# Fitting a nanobody to an XRE family transcriptional regulator

How can one binder cover oily side chains while satisfying the polar groups right beside them? That is the problem at this site on a bacterial transcriptional regulator of the XRE family, where helices and loops mix leucine, methionine and tryptophan with serine, asparagine and charged residues. Every structure and outcome here is computed, and none has been checked by experiment.

The target sequence is: MRMHNPPHPGEVLKSLCLEPLGLSVTEAAEALGVSRKTLSSILNGRAGISPEMAIRLSMAFGTSAESWLNQQSMFDLWQAERRGPKPRVRRFKPTHREPNNGLEPTH

The starting nanobody sequence is: EVQLVESGGGLVQPGGSLRLSCAASGFTFEFFPMSWVRQAPGKGLEWVADILINNDKTYYVDSVKGRFTISRDNAKKSLYLQMNSLRAEDTAVYYCARHTFESFLNGDIDHRGQGTLVTVSS

Numbering runs sequentially along each chain and follows no antibody scheme. Each mutant is compared with the running best, initially the starting nanobody.

## F to Y at position 101

The binder's F101, in CDR3, lies against the target's V12, L16, C17, T63 and W68. Would tyrosine compromise the hold? Yes, the predicted hold suffers greatly. The mutant has no reliable placement, perhaps because a hydroxyl on the rigid ring cannot be accommodated.

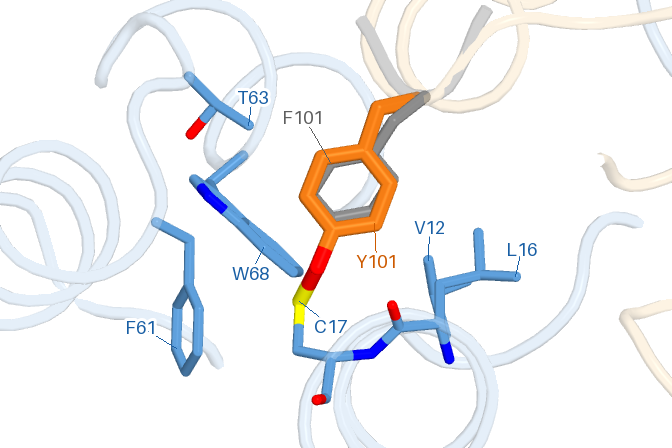
F to Y at position 101, with the old side chain gray, the new one orange, and target residues including V12, L16 and W68 blue. These views use one predicted model apiece and draw its polar contacts as dashes; the description keeps to bonds found in a majority of the models.

## Y to G at position 59

In CDR2, Y59 rests on the target's P7. Is glycine a gain, a loss or neutral for binding? A large predicted loss. No dependable arrangement emerges. Aromatic rings often stack well on proline, and glycine presumably gives up that support.

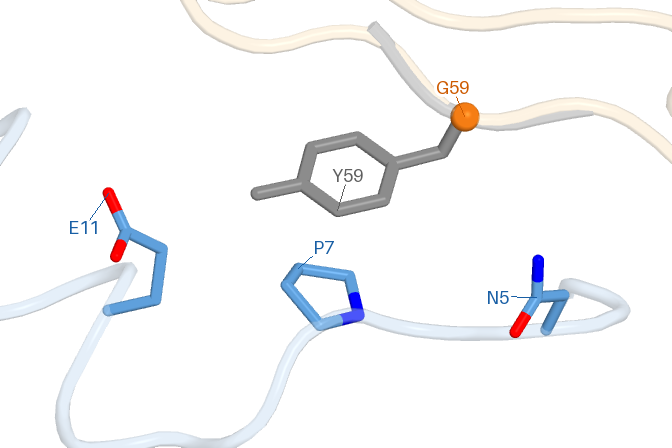
Y to G at position 59, overlaid on the earlier pose, with target N5, P7 and E11.

## Y to V at position 59

Valine puts a small branched group in place of the ring that meets target P7. Does it help, hurt or change nothing? It hurts predicted binding badly. The placement is uncertain, and valine may be too short to stand in for the ring.

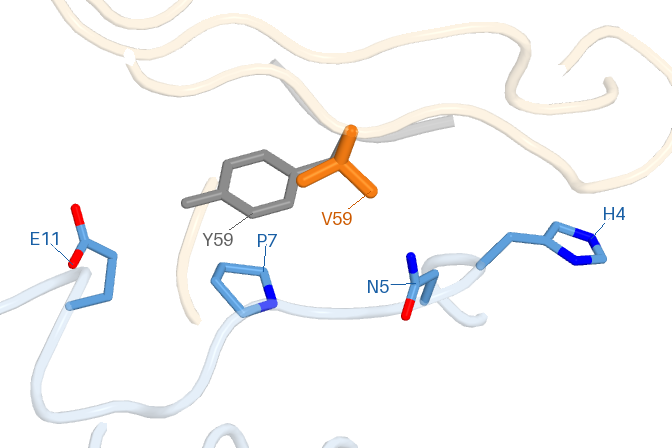
Y to V at position 59, with target H4, N5, P7 and E11.

## L to M at position 52

L52 of CDR2 only grazes the target's S15 and L16. How does a methionine mutant compare in affinity? It is predicted to fall short of the running best. Its position on the target is unresolved, and leucine's light contacts do little to explain why.

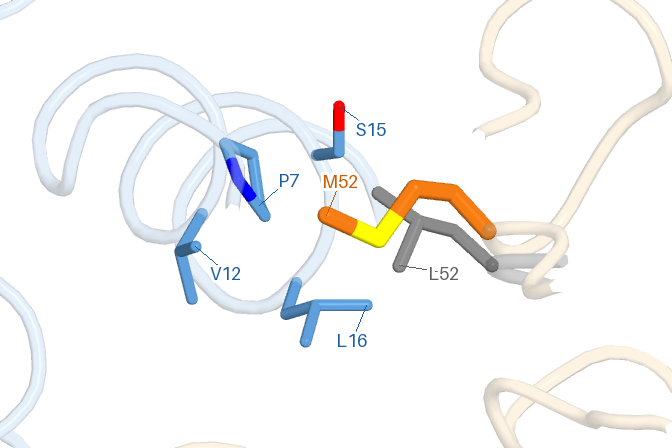
L to M at position 52, with target P7, V12, S15 and L16.

## I to L at position 53

Next along CDR2, I53 leans on the target's P20. Would leucine loosen the grip? Unlikely: the grip is predicted to tighten, and this mutant becomes the running best. L53 meets target L16 instead, suggesting that moving the branch point suits this hydrophobic patch.

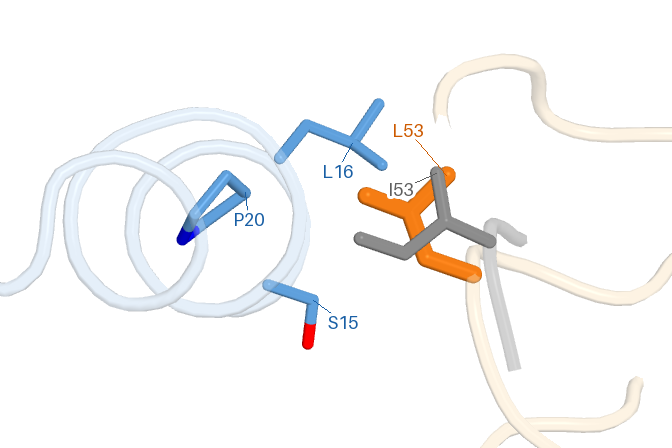
I to L at position 53, with target S15, L16 and P20.

## L to H at position 53

The binder's L53 now sits against target L16. Does histidine count as a gain, a loss or neither? A heavy loss in computed binding. No trustworthy pose results, plausibly because a polar ring is a poor partner for a patch that takes leucine or isoleucine.

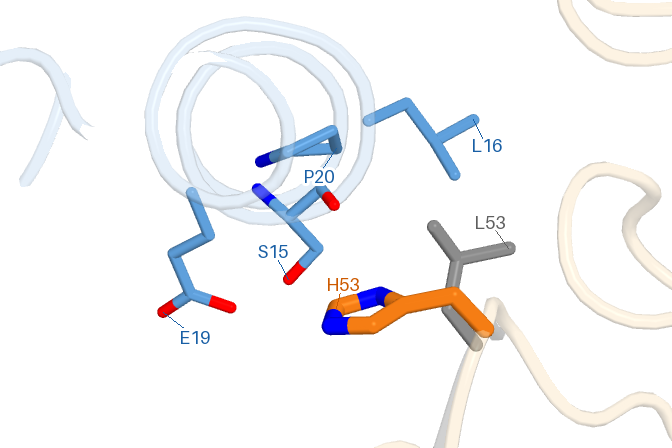
L to H at position 53, with target S15, L16, E19 and P20.

## G to I at position 107

G107 in CDR3 brushes the target's M1, M3 and M74. Is isoleucine helpful, harmful or neutral? Very harmful, the prediction says. The mutant finds no convincing fit. Although methionines are oily, there may be no room for a side chain here.

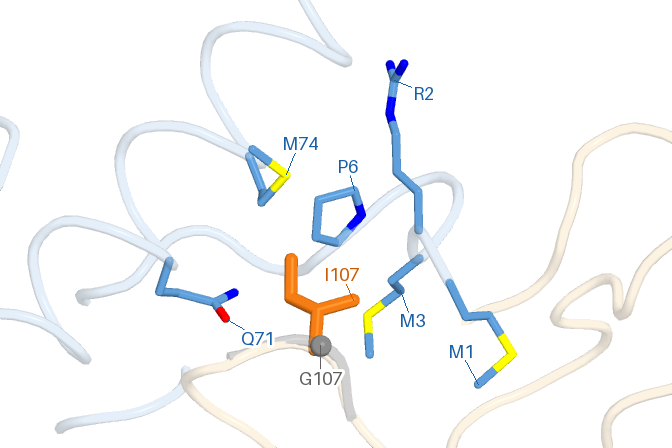
G to I at position 107, with target residues including M1, M3 and M74.

## F to S at position 32

F32 in CDR1 makes no lasting contact with the target. Where does serine leave the affinity? Predicted affinity rises, and the edit joins L53 in the running best. S32 makes no lasting contact either, so the contacts do not explain the gain.

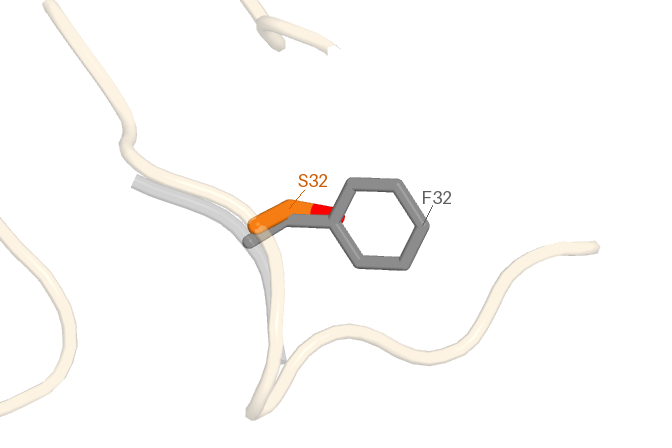
F to S at position 32, with no target residue near enough to draw.

## Y to L at position 59

Leucine offers a sizeable aliphatic substitute for the binder's Y59, which covers target P7. Would it weaken the hold? Yes, a sharp weakening is expected. L59 still reaches P7, so touching the proline seems insufficient. With glycine and valine, this points to a need for tyrosine's flat ring or its hydroxyl.

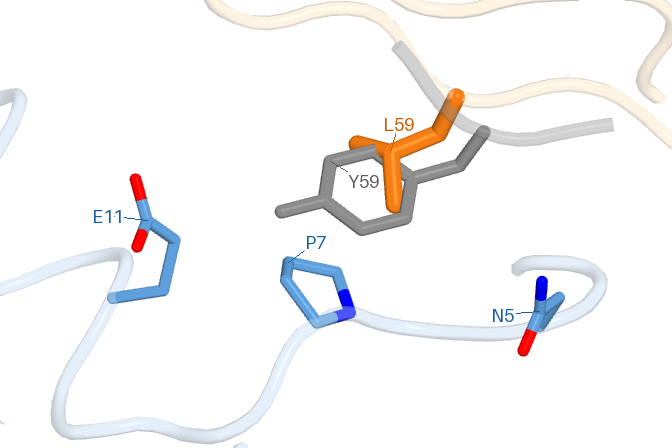
Y to L at position 59, with target N5, P7 and E11.

## G to P at position 107

Proline would stiffen CDR3 where G107 skims target M1, M3 and M74. Is that a gain, a loss or a draw? A large loss in predicted binding. The pose is unreliable, possibly because the loop needs a backbone shape that proline cannot adopt.

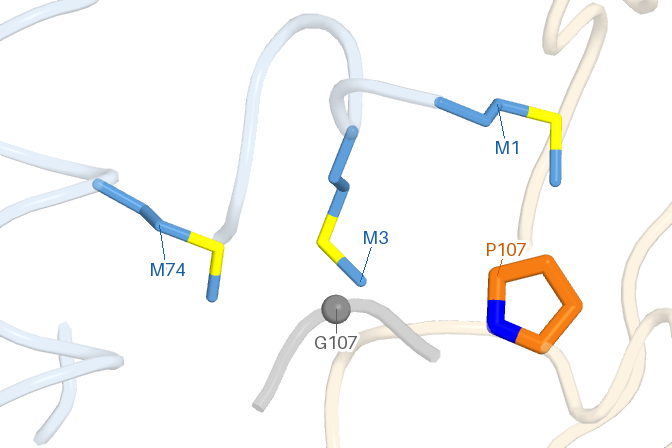
G to P at position 107, overlaid on the earlier pose, with target M1, M3 and M74.

## N to F at position 106

N106 in CDR3 hydrogen bonds to the target's S67 and N70 and nestles against S67. Does phenylalanine help, hurt or make no difference? It hurts modelled binding. F106 lies against target E66, S67 and N70, and the backbones of binder residues 105 and 106 both hydrogen bond to N70. These contacts apparently fail to repay the lost side-chain bonds.

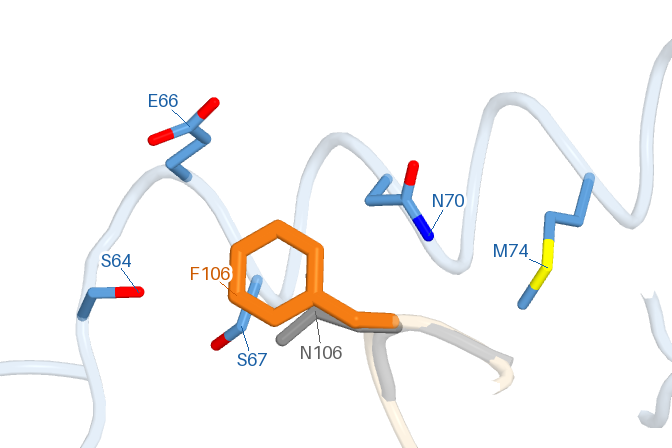
N to F at position 106, with target residues including E66, S67 and N70.

## L to E at position 52

The binder's L52 now lightly touches target E11, S15 and L16. How does glutamate measure up? Its predicted affinity is far below that of the running best.

E52 hydrogen bonds to S15 and presses on L16. Binder L53 and F104 pick up target P20 and L16, respectively, but binder L45, K57 and F104 lose their packing against target M1, E11 and P7. A negative charge near E11 may unsettle the wider interface.

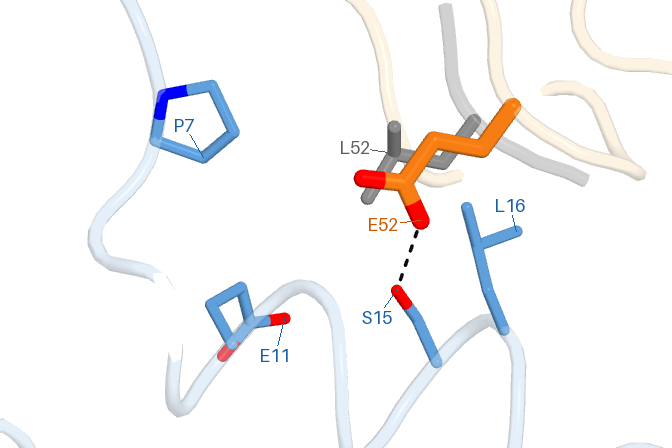
L to E at position 52, with target P7, E11, S15 and L16.

## F to Q at position 31

F31 in CDR1 just reaches the target's P20. Would glutamine compromise the hold? Unlikely: the predicted hold stays about the same, and the edit is not kept. Q31 has no persistent contact, which suggests that the ring contributes little.

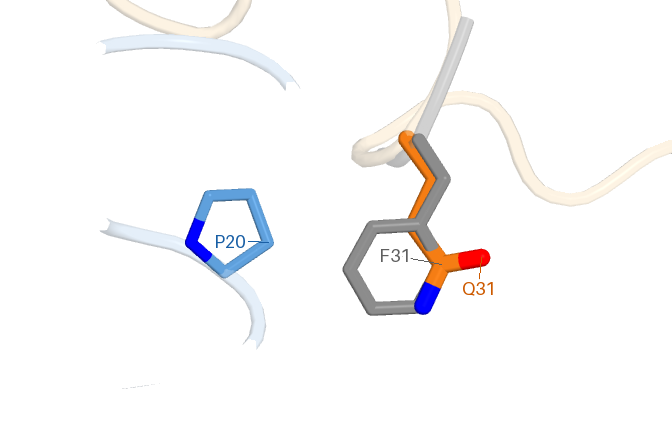
F to Q at position 31, with target P20.

## G to V at position 107

Valine adds a compact branch where the binder's G107 grazes target M1, M3 and M74. Gain, loss or neutral? A severe predicted loss, with no settled placement. Since isoleucine and proline fare similarly, the loop probably depends on glycine's small size or backbone freedom.

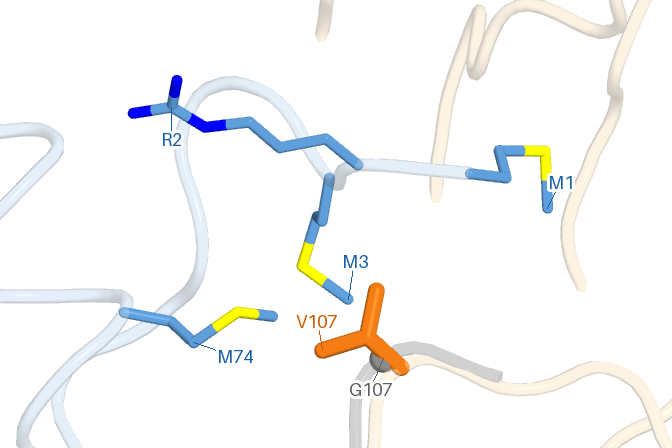
G to V at position 107, with target M1, R2, M3 and M74.

## F to K at position 101

In the running best, F101 contacts target L16, C17, T63 and W68. Does lysine help, hurt or leave things level? Computed binding is roughly level, so F101 stays. K101 retains L16 and T63, while binder L105 gains target V12. Lysine's flexible hydrocarbon stem may supply packing while steering its charge away, an option tyrosine's hydroxyl lacks.

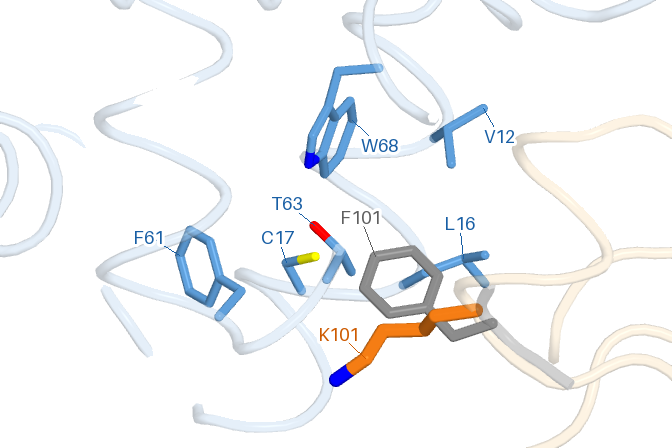
F to K at position 101, with target residues including V12, L16 and T63.

## D to A at position 50

D50 in CDR2 makes glancing contact with the target's M3 and H4. How does the alanine mutant compare? It closely matches the running best in predicted affinity and is not carried forward. A50 grazes M3, binder D62 gains a backbone hydrogen bond with H4, and binder L105 meets target V12. The charge at position 50 appears dispensable.

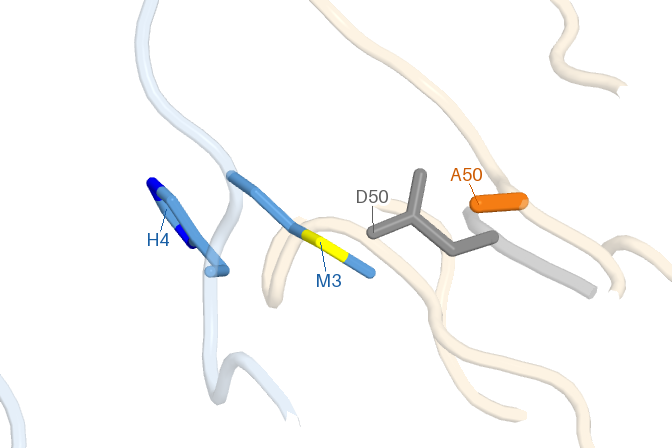
D to A at position 50, with target M3 and H4.

## P to F at position 33

P33 in CDR1 sits on the target's L16. Would phenylalanine undermine the grip? Yes, and by a wide predicted margin. No clear pose emerges. The larger ring may crowd L16, or the loop may miss proline's rigidity.

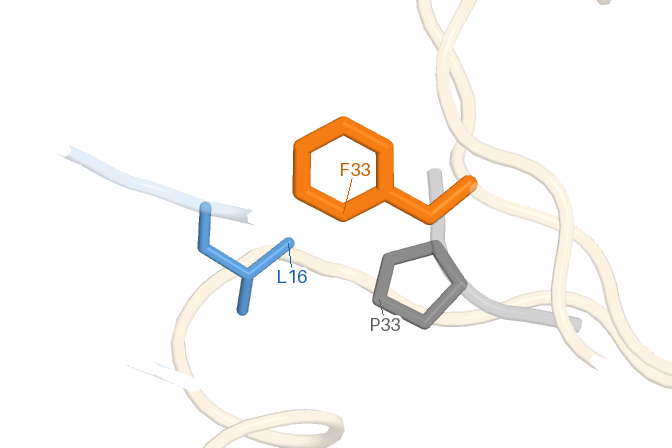
P to F at position 33, with target L16.

## F to L at position 101

Leucine is a smaller hydrophobe than the binder's F101, which touches target L16, C17, T63 and W68. Is the edit a gain, a loss or neutral? A predicted gain, making this the running best.

L101 keeps L16, C17 and T63 but lets go of W68, while binder L53 gains target P20 and binder L105 gains target V12. Taken with tyrosine and lysine, this suggests a snug site that prefers a pliable, nonpolar side chain.

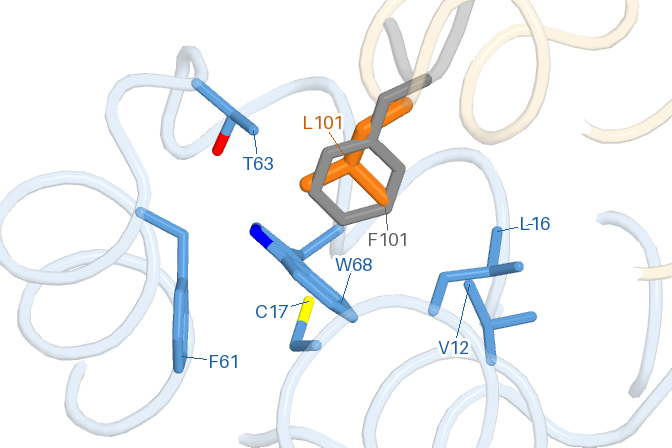
F to L at position 101, with target residues including L16, C17 and T63.

## K to V at position 57

K57 in CDR2 lies along the target's E11 and forms a salt bridge with it. Does valine help, hurt or do neither? It hurts predicted binding, so K57 remains. V57 scarcely reaches target E11 and S15, and binder D50 loses its packing against target M3. The missing charge pair is the likely cost.

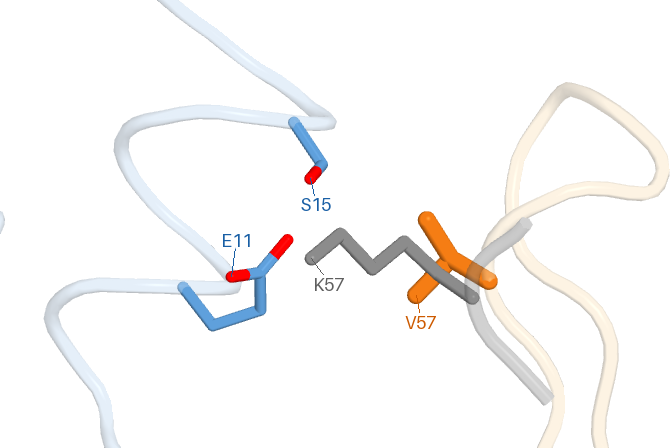
K to V at position 57, with target E11 and S15.

## What this target wants from a binder

The overall best design carries F to S at position 32, I to L at position 53 and F to L at position 101. It ranks far above the start, and its interface is predicted with confidence.

Its sequence is: EVQLVESGGGLVQPGGSLRLSCAASGFTFEFSPMSWVRQAPGKGLEWVADILLNNDKTYYVDSVKGRFTISRDNAKKSLYLQMNSLRAEDTAVYYCARHTLESFLNGDIDHRGQGTLVTVSS

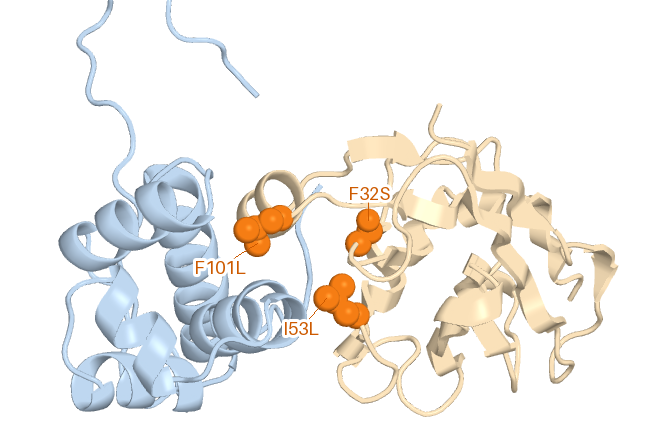
The whole final complex, with the target pale blue, the binder pale orange and side chains that differ from the start as orange spheres.

The predictions favor a closely fitted hydrophobic center. Binder P33, L52, L53 and L101 surround target L16, with leucine the best residue tried at the last three positions. Binder F104 and L105 share target V12, and framework V37, L45 and W47 cover target M1, though no mutant tests these.

Around that center, they favor tyrosine at binder position 59 against target P7, lysine at 57 paired with target E11, and asparagine at 106 bonded to target S67 and N70. Untested polar links join binder E102 to target S64 and S67, and binder D62 to target R82. Serine is preferred to phenylalanine at binder position 32, while positions 31 and 50 tolerate the edits tried.

The predictions argue against replacing the binder's G107 or Y59, and against phenylalanine at 33 or 106, an acid at 52, histidine at 53 or tyrosine at 101. Even beside oily target residues, fit appears to matter more than added bulk.